# Substitutions in a nanobody designed against a bacterial multiubiquitin domain-containing protein

The target is a multiubiquitin domain-containing protein from bacteria.

Target sequence: MPETETKESAEKRPHKFHIKIDRAEYTVTEKVMTGAELRHVPPMPIGADRDLFEVIPGKPDRLIGDTDGVEIHDGIRFFTAPRQINPGA

Starting nanobody, numbered sequentially along the chain: QVQLVESGGGLVQAGGSLRLSCAASGYVDRILLVGWFRQAPGKEREGVAAMRISTGDTLYADSVKGRFTISRDKGKNTVYLQMDSLKPEDTATYYCAAYVSVSDTHASLHWGQGTQVTVSS

All structures and binding effects described here are computed predictions, and none has been measured.

## Step 1: S103T

S103T, in the nanobody's CDR3, gives a far poorer predicted binder than the starting design. The original S103 makes a hydrogen bond through its backbone to K31, in a loop of the target. With threonine, the model cannot place the nanobody on the target with confidence.

Threonine adds only a methyl group and keeps the backbone atoms that make this bond. Its branched side chain might shift the loop's preferred shape in this sequence, but the contacts do not explain so large an effect. The starting design remains the incumbent, the best design so far.

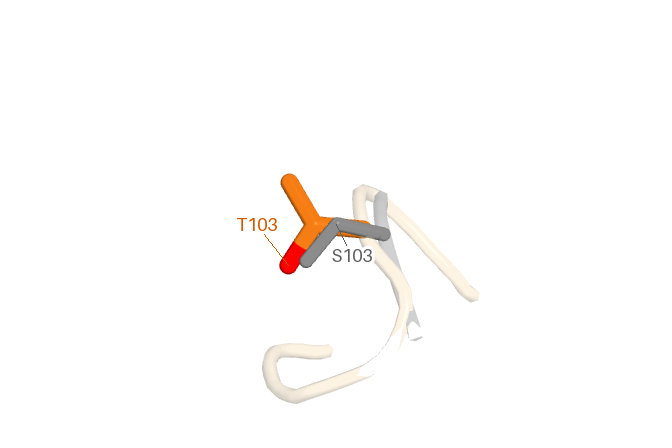
S103T is shown with no target residue near enough to draw; close-ups show the old side chain in gray, the new one in orange and any target residues in blue. In every panel, a dashed line is a polar contact in that particular model; a bond that most other predictions lack is treated as absent in the text.

## Step 2: S108R

With S108R, also in CDR3, predicted binding is stronger. Neither the serine nor the arginine holds a steady contact with the target, so no direct interaction accounts for the gain. A positive charge might help at a distance, since the target's E71 is in the neighborhood, but no salt bridge is established. The variant carrying R108 becomes the incumbent.

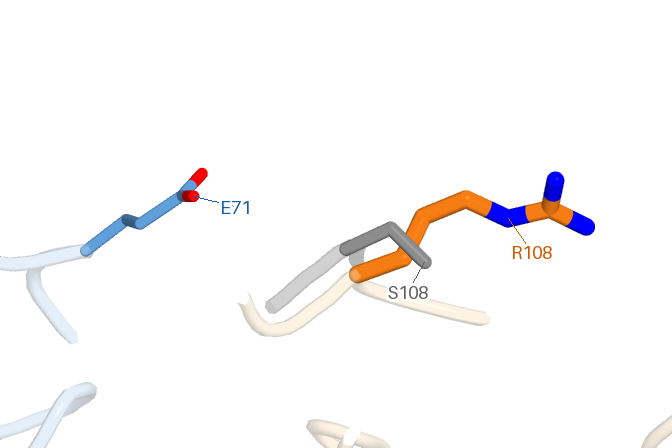
Close-up of S108R with the target's E71.

## Step 3: A50V, Y99I and S101G

Combining A50V in CDR2 with Y99I and S101G in CDR3 makes predicted binding much weaker. In the incumbent, Y99 lies against the target's strand residues V32 and G69 and forms a hydrogen bond to the G69 backbone. Isoleucine keeps the contact with V32 but has neither the reach nor the hydroxyl to engage G69. The nanobody's S101 hydrogen-bonds to the target's K31, which glycine only grazes.

At position 50, valine keeps alanine's contact with the target's T67 and adds T34, while the nanobody's L59 loses its own contact with T34. One residue's gain is thus offset by another's loss. The missing hydrogen bonds are a plausible cause of the decline, though no single substitution can be blamed. None is kept.

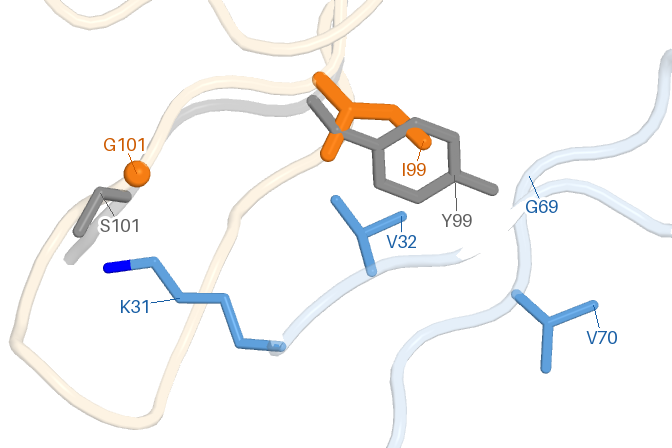
Close-up of Y99I and S101G with the target's K31, V32, G69 and V70.

## Step 4: Y99W

Y99W on its own yields a better predicted binder. Tryptophan covers the target's V32 and G69, as tyrosine does, and extends to E71. The tyrosine's hydrogen bond to the G69 backbone disappears, and the nanobody's CDR1 leucines, L32 and L33, lose their contacts with the target's V32.

The broad indole ring appears to outweigh these losses. Glycine has no side chain, so the target's G69 leaves a stretch of strand on which a flat ring can lie. The result also shows that the hydrogen bond to G69 is dispensable when tryptophan fills this position. W99 joins R108 in the new incumbent.

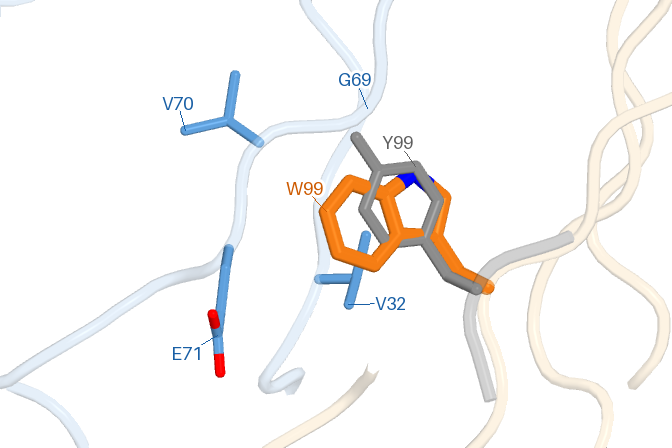
Close-up of Y99W with the target's V32, G69, V70 and E71.

## Step 5: A107K

Predicted binding falls sharply with A107K in CDR3. The incumbent's A107 rests against the target's K31, and its backbone forms a hydrogen bond to the target's E71. The lysine variant has no reliably modelled position on the target.

Lysine could in principle pair with E71, but it also puts a long, positively charged chain where a methyl group meets another lysine. Crowding is a reasonable inference, perhaps compounded by repulsion from K31. Alanine stays.

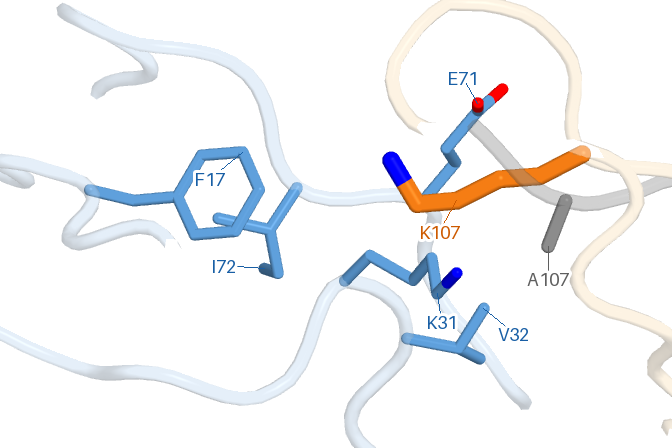
A107K, laid onto the incumbent's pose, with the target's F17, K31, V32, E71 and I72.

## Step 6: A107Y

The A107Y variant is a much poorer predicted binder. Tyrosine touches more of the target than alanine does, lying against K31, V32 and E71, and the nanobody's L33 regains V32. However, the backbone hydrogen bond from position 107 to E71 is gone. The nanobody's W99 also loses E71, and its A50 loses the target's T67.

The ring seems to make room for itself at the expense of contacts elsewhere. Since both a charged and an uncharged large side chain fare badly here, size is the simplest shared explanation. The incumbent keeps A107.

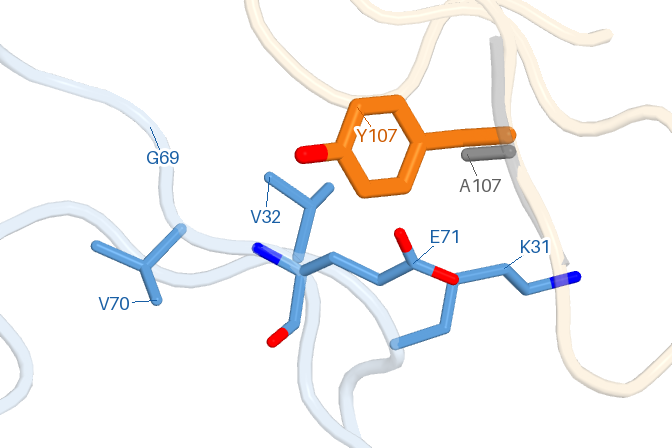
Close-up of A107Y with the target's K31, V32, G69, V70 and E71.

## Step 7: A50R, R52Q and A107S

A50R and R52Q in CDR2, together with A107S in CDR3, leave predicted binding far weaker. The model finds no dependable arrangement for this complex, so only the old contacts can guide interpretation.

The incumbent's R52 forms salt bridges with the target's E30, in a loop, and E37, in a helix. It also packs against E30 and hydrogen-bonds to the backbone of the target's V32. Glutamine can donate hydrogen bonds but has no charge to pair with the glutamates. Meanwhile, arginine at position 50 brings bulk to where alanine meets the target's T67, and serine makes position 107 polar beside K31. Their separate effects are unknown, and the incumbent stands.

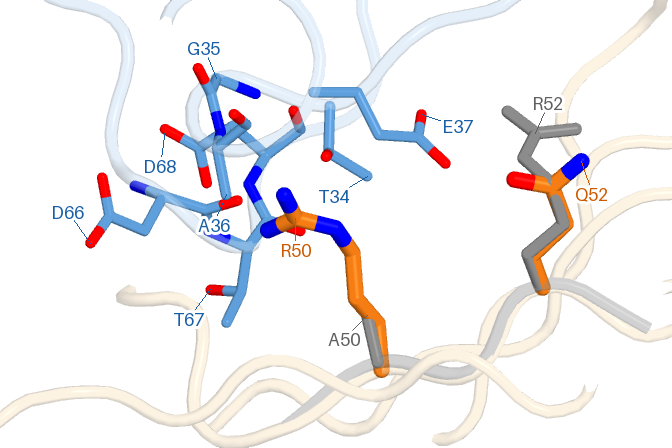
R52Q and A50R, laid onto the incumbent's pose, with the target's T34, G35, A36, E37, D66, T67 and D68.

## Step 8: L33Q, R52A and S101Y

The combination of L33Q in CDR1, R52A in CDR2 and S101Y in CDR3 is a far poorer predicted binder. Its placement on the target is too uncertain to read new contacts from.

Alanine can reproduce neither R52's salt bridges to the target's E30 and E37 nor its side-chain hydrogen bonding. Glutamine puts a polar amide where the hydrophobic L33 meets the target's T34. Tyrosine replaces the compact S101, which hydrogen-bonds to the target's K31, with a ring that would hold its hydroxyl much farther out. Any of these could contribute, and none is carried forward.

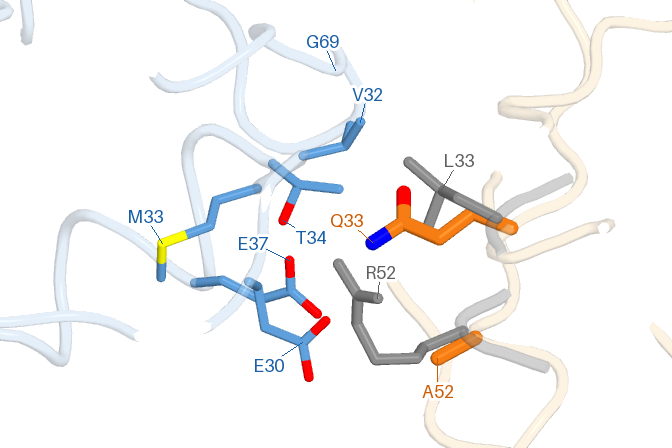
R52A and L33Q, laid onto the incumbent's pose, with the target's E30, V32, M33, T34, E37 and G69.

## Step 9: H106T, R108T and L109R

Predicted binding is stronger with the CDR3 substitutions H106T, R108T and L109R. The changed residues offer little direct explanation. H106 hydrogen-bonds to the target's E71, whereas T106 only brushes K31. R108 has no persistent partner, and T108 makes marginal contact with E71. L109 has no steady contact either, and R109 sits near the target's R62, a pairing of like charges that would ordinarily be unfavorable.

The gains appear elsewhere. The nanobody's L32 and L33 both return to the target's V32, and its framework residue F37 now meets the target's D68, although A107 loses its backbone hydrogen bond to E71. The altered loop may let the whole nanobody settle more closely, but the credit cannot be divided among the substitutions. All three enter the incumbent alongside W99, so the arginine from step 2 is replaced.

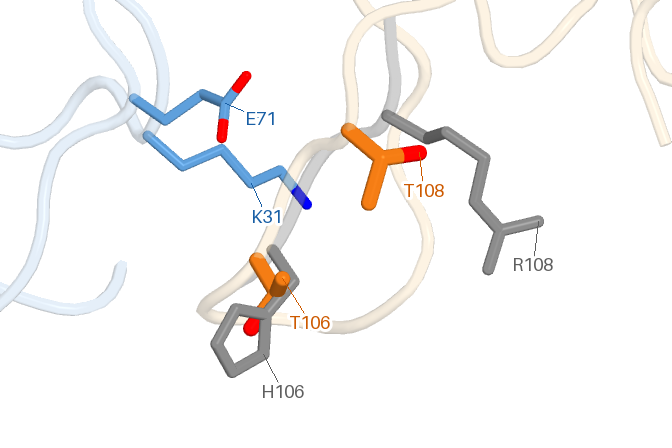
Close-up of H106T and R108T with the target's K31 and E71.

## Step 10: T106V

T106V leaves predicted binding about the same. Valine is close to threonine in shape, with a methyl in place of the hydroxyl, and both have only glancing contact with the target's K31. The hydroxyl therefore seems to contribute little. The incumbent retains T106.

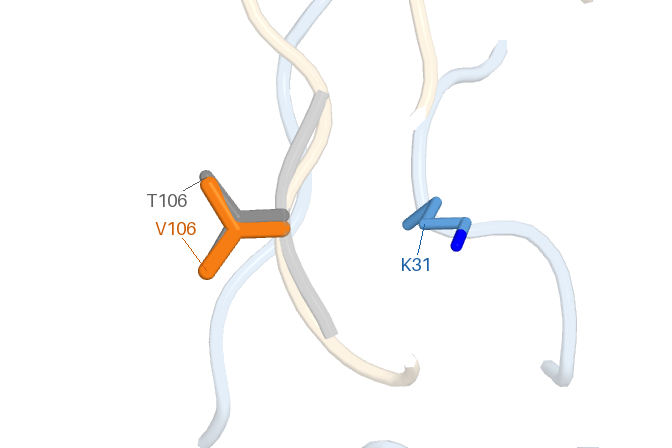
Close-up of T106V with the target's K31.

## Step 11: T105I

With T105I in CDR3, predicted binding is essentially unchanged. The incumbent's T105 lies against the target's H15, in a loop, and F17, in a strand, and isoleucine keeps both contacts. A more hydrophobic side chain might be expected to suit these rings, but it finds no new partner and brings no clear benefit. T105 stays.

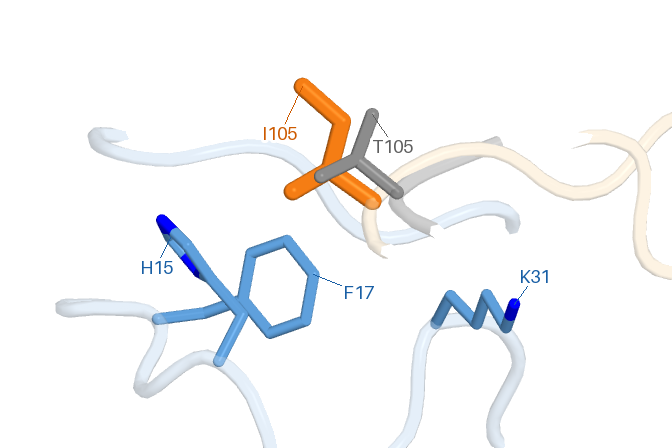
Close-up of T105I with the target's H15, F17 and K31.

## Step 12: T105L

The T105L variant is a comparable predicted binder to the incumbent. Leucine, which branches farther from the backbone than threonine, keeps the target's H15 but loses F17. Because that loss has no evident cost, the F17 contact probably carries little weight. The substitution is not adopted.

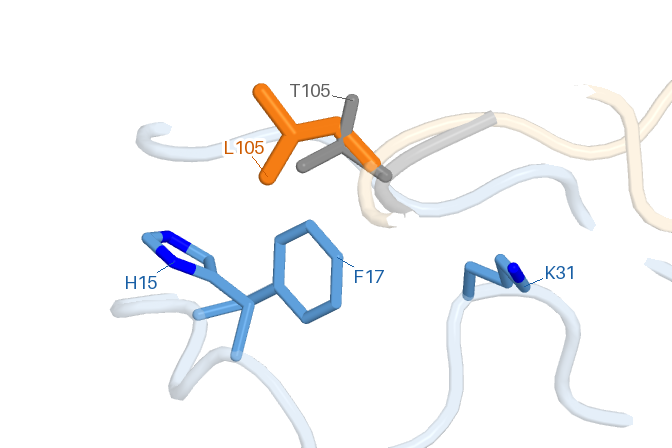
Close-up of T105L with the target's H15, F17 and K31.

## Step 13: T105Q

T105Q makes no appreciable difference to predicted binding. Like leucine, glutamine touches the target's H15 and gives up F17. Polar and hydrophobic side chains of different shapes all perform alike here, which suggests a forgiving edge of the interface. The incumbent is unchanged.

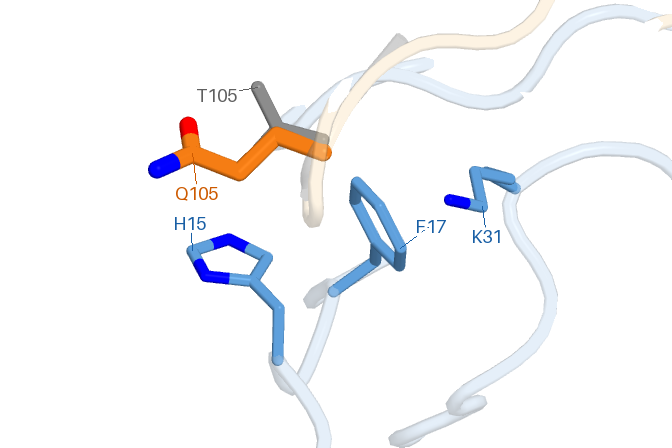
Close-up of T105Q with the target's H15, F17 and K31.

## Step 14: T108S

Predicted binding holds level with T108S, which restores the starting residue. Serine, like threonine, only skims the target's E71. This suggests that the gain in step 9 does not depend on threonine in particular at position 108. T108 remains in the incumbent.

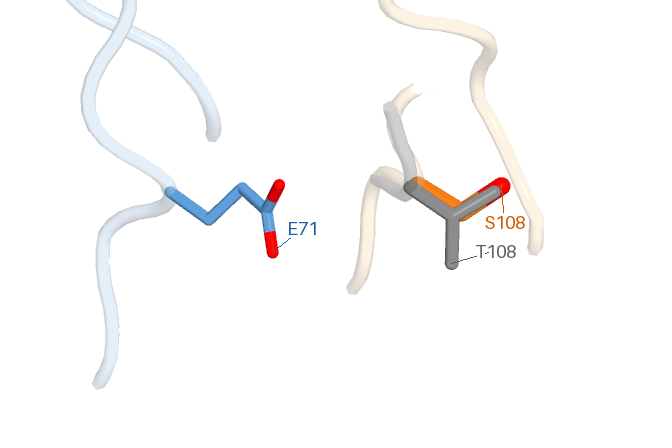
Close-up of T108S with the target's E71.

## Step 15: L32F

L32F, in CDR1, produces a poorer predicted binder. Phenylalanine lies against the same target residues as leucine, K31 and V32, but the nanobody's neighboring L33 loses its contact with V32. The larger, rigid ring may disturb its neighbor without gaining a partner of its own.

That lost contact is unlikely to be the whole explanation, since it also disappears in step 4, where predicted binding improves. Leucine is kept.

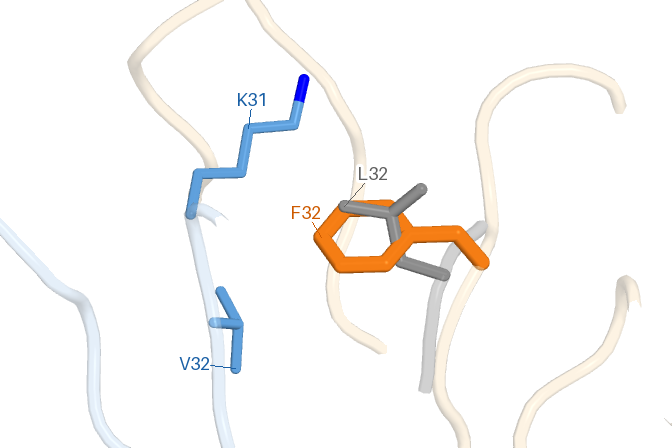
Close-up of L32F with the target's K31 and V32.

## Step 16: A50N, L59Q and A107Y

With A50N and L59Q in CDR2 and A107Y in CDR3, predicted binding is much weaker. No convincing complex emerges. In the incumbent, A50 meets the target's T67, L59 covers the target's T34 and the helix residue A36, and A107 rests on the target's K31.

Asparagine and glutamine put amides into nonpolar contacts, where they may give up water without finding hydrogen-bond partners. However, A107Y alone is very damaging in step 6, so this result says little about the CDR2 substitutions themselves. All three are dropped.

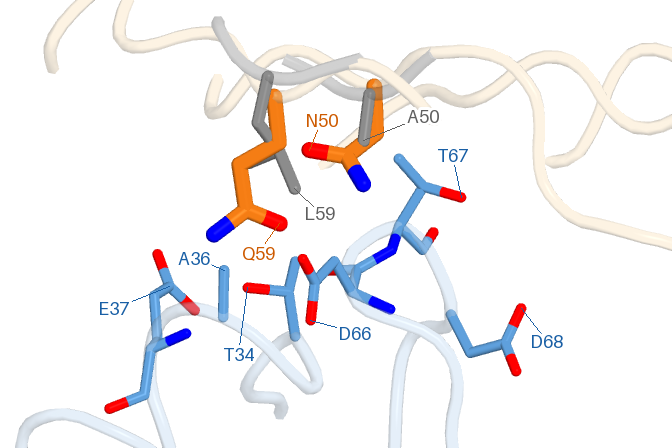
L59Q and A50N, laid onto the incumbent's pose, with the target's T34, A36, E37, D66, T67 and D68.

## Step 17: S103T

Applied to the current incumbent, S103T leaves predicted binding much as it is. Threonine preserves the backbone hydrogen bond that serine makes to the target's K31, as expected for a bond that does not use the side chain.

The same substitution is severely unfavorable in step 1, so its effect depends on the surrounding sequence. The CDR3 changes adopted since then may make the interface more tolerant, though the contacts do not show how. S103 stays.

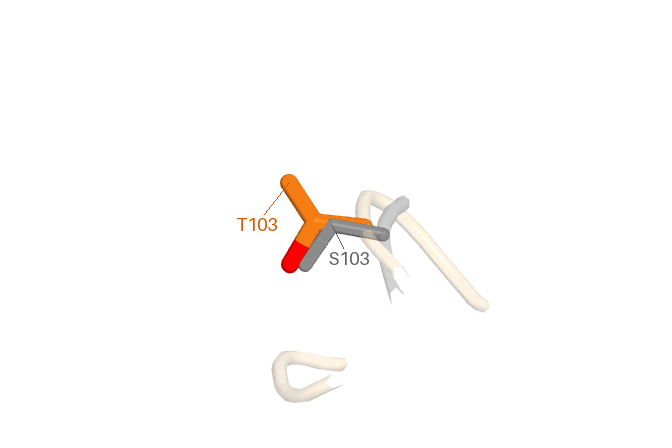
Close-up of S103T, with no target residue near enough to draw.

## Step 18: L32G, R52L and S103F

L32G, R52L and S103F, spread across the three CDRs, give a far poorer predicted binder. The model cannot settle on a position for this nanobody. Glycine removes the side chain that lies against the target's K31 and V32. Leucine cannot supply R52's salt bridges to the target's E30 and E37 or its hydrogen bond to the V32 backbone. Phenylalanine adds bulk where the CDR3 backbone bonds to K31.

Every variant lacking R52 has lost a credible bound arrangement, which fits an anchoring role, although each also carries other substitutions. The incumbent stands.

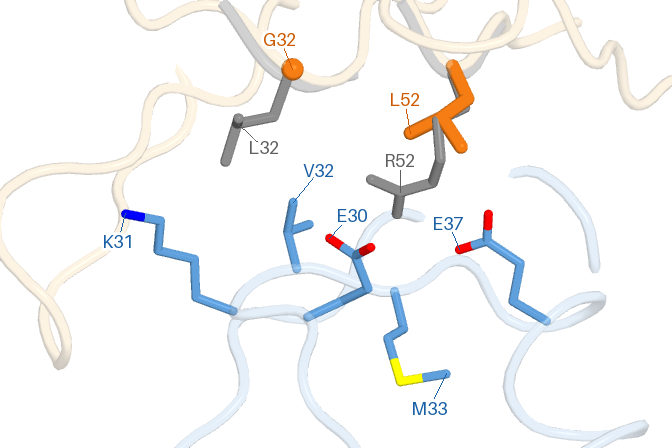
R52L and L32G, laid onto the incumbent's pose, with the target's E30, K31, V32, M33 and E37.

## Step 19: T106L

T106L has little effect on predicted binding. Leucine is longer and more hydrophobic than threonine, yet it too makes only slight contact with the target's K31. Together with the valine result, this suggests that the side chain at position 106 does little at the interface in this design. T106 is retained.

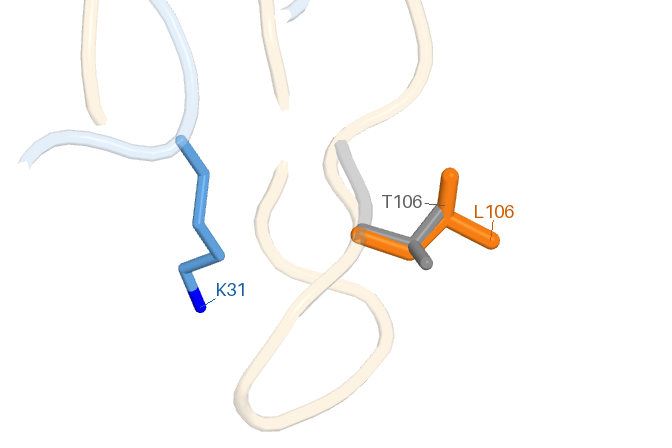
Close-up of T106L with the target's K31.

## The final design

The best design overall is the incumbent from step 9, which differs from the start by Y99W, H106T, S108T and L109R. It is a far better predicted binder than the starting nanobody, and its interface is modelled with confidence.

Final sequence: QVQLVESGGGLVQAGGSLRLSCAASGYVDRILLVGWFRQAPGKEREGVAAMRISTGDTLYADSVKGRFTISRDKGKNTVYLQMDSLKPEDTATYYCAAWVSVSDTTATRHWGQGTQVTVSS

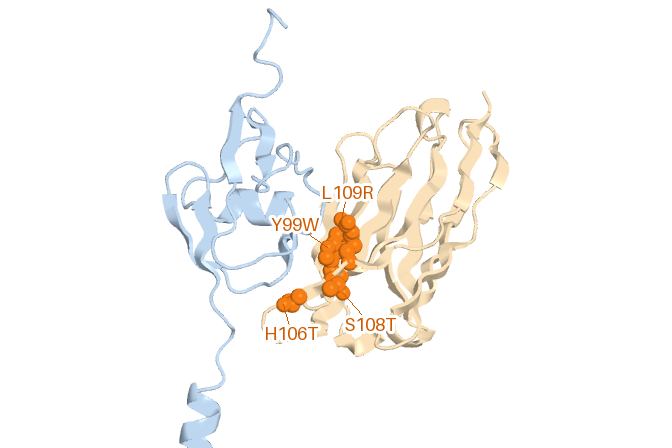
The whole final complex, with the target in pale blue, the nanobody in pale orange and the side chains that differ from the start as orange spheres.

## What the predictions favor against this target

The interface centers on the target's stretch from E30 to E37 and its segment from T67 to E71. The predictions favor a broad aromatic side chain at nanobody position 99, where tryptophan spans the target's V32, G69 and E71 and, in the final model, hydrogen-bonds to E71. They also favor keeping arginine at 52, paired with the target's E30 and E37 and bonded to the V32 backbone, although that evidence comes only from combined substitutions.

Modest nonpolar side chains supply the surrounding packing. The nanobody's L32 and L33 cover the target's K31, V32 and T34, L59 covers T34 and A36, and A50 meets T67, while the framework's F37 reaches D68. The target's K31 is held by hydrogen bonds from the nanobody's S101 and the backbone of S103, with A107 alongside.

Positions 105, 106 and 108 tolerate the single substitutions tried in the final design, without predicted gain. R109 belongs to a favorable combination, but its closeness to the target's R62 is not a feature to copy on that evidence. The predictions argue most directly against large side chains at 107 and phenylalanine at 32, where added bulk seems to cost more in neighboring contacts than it earns.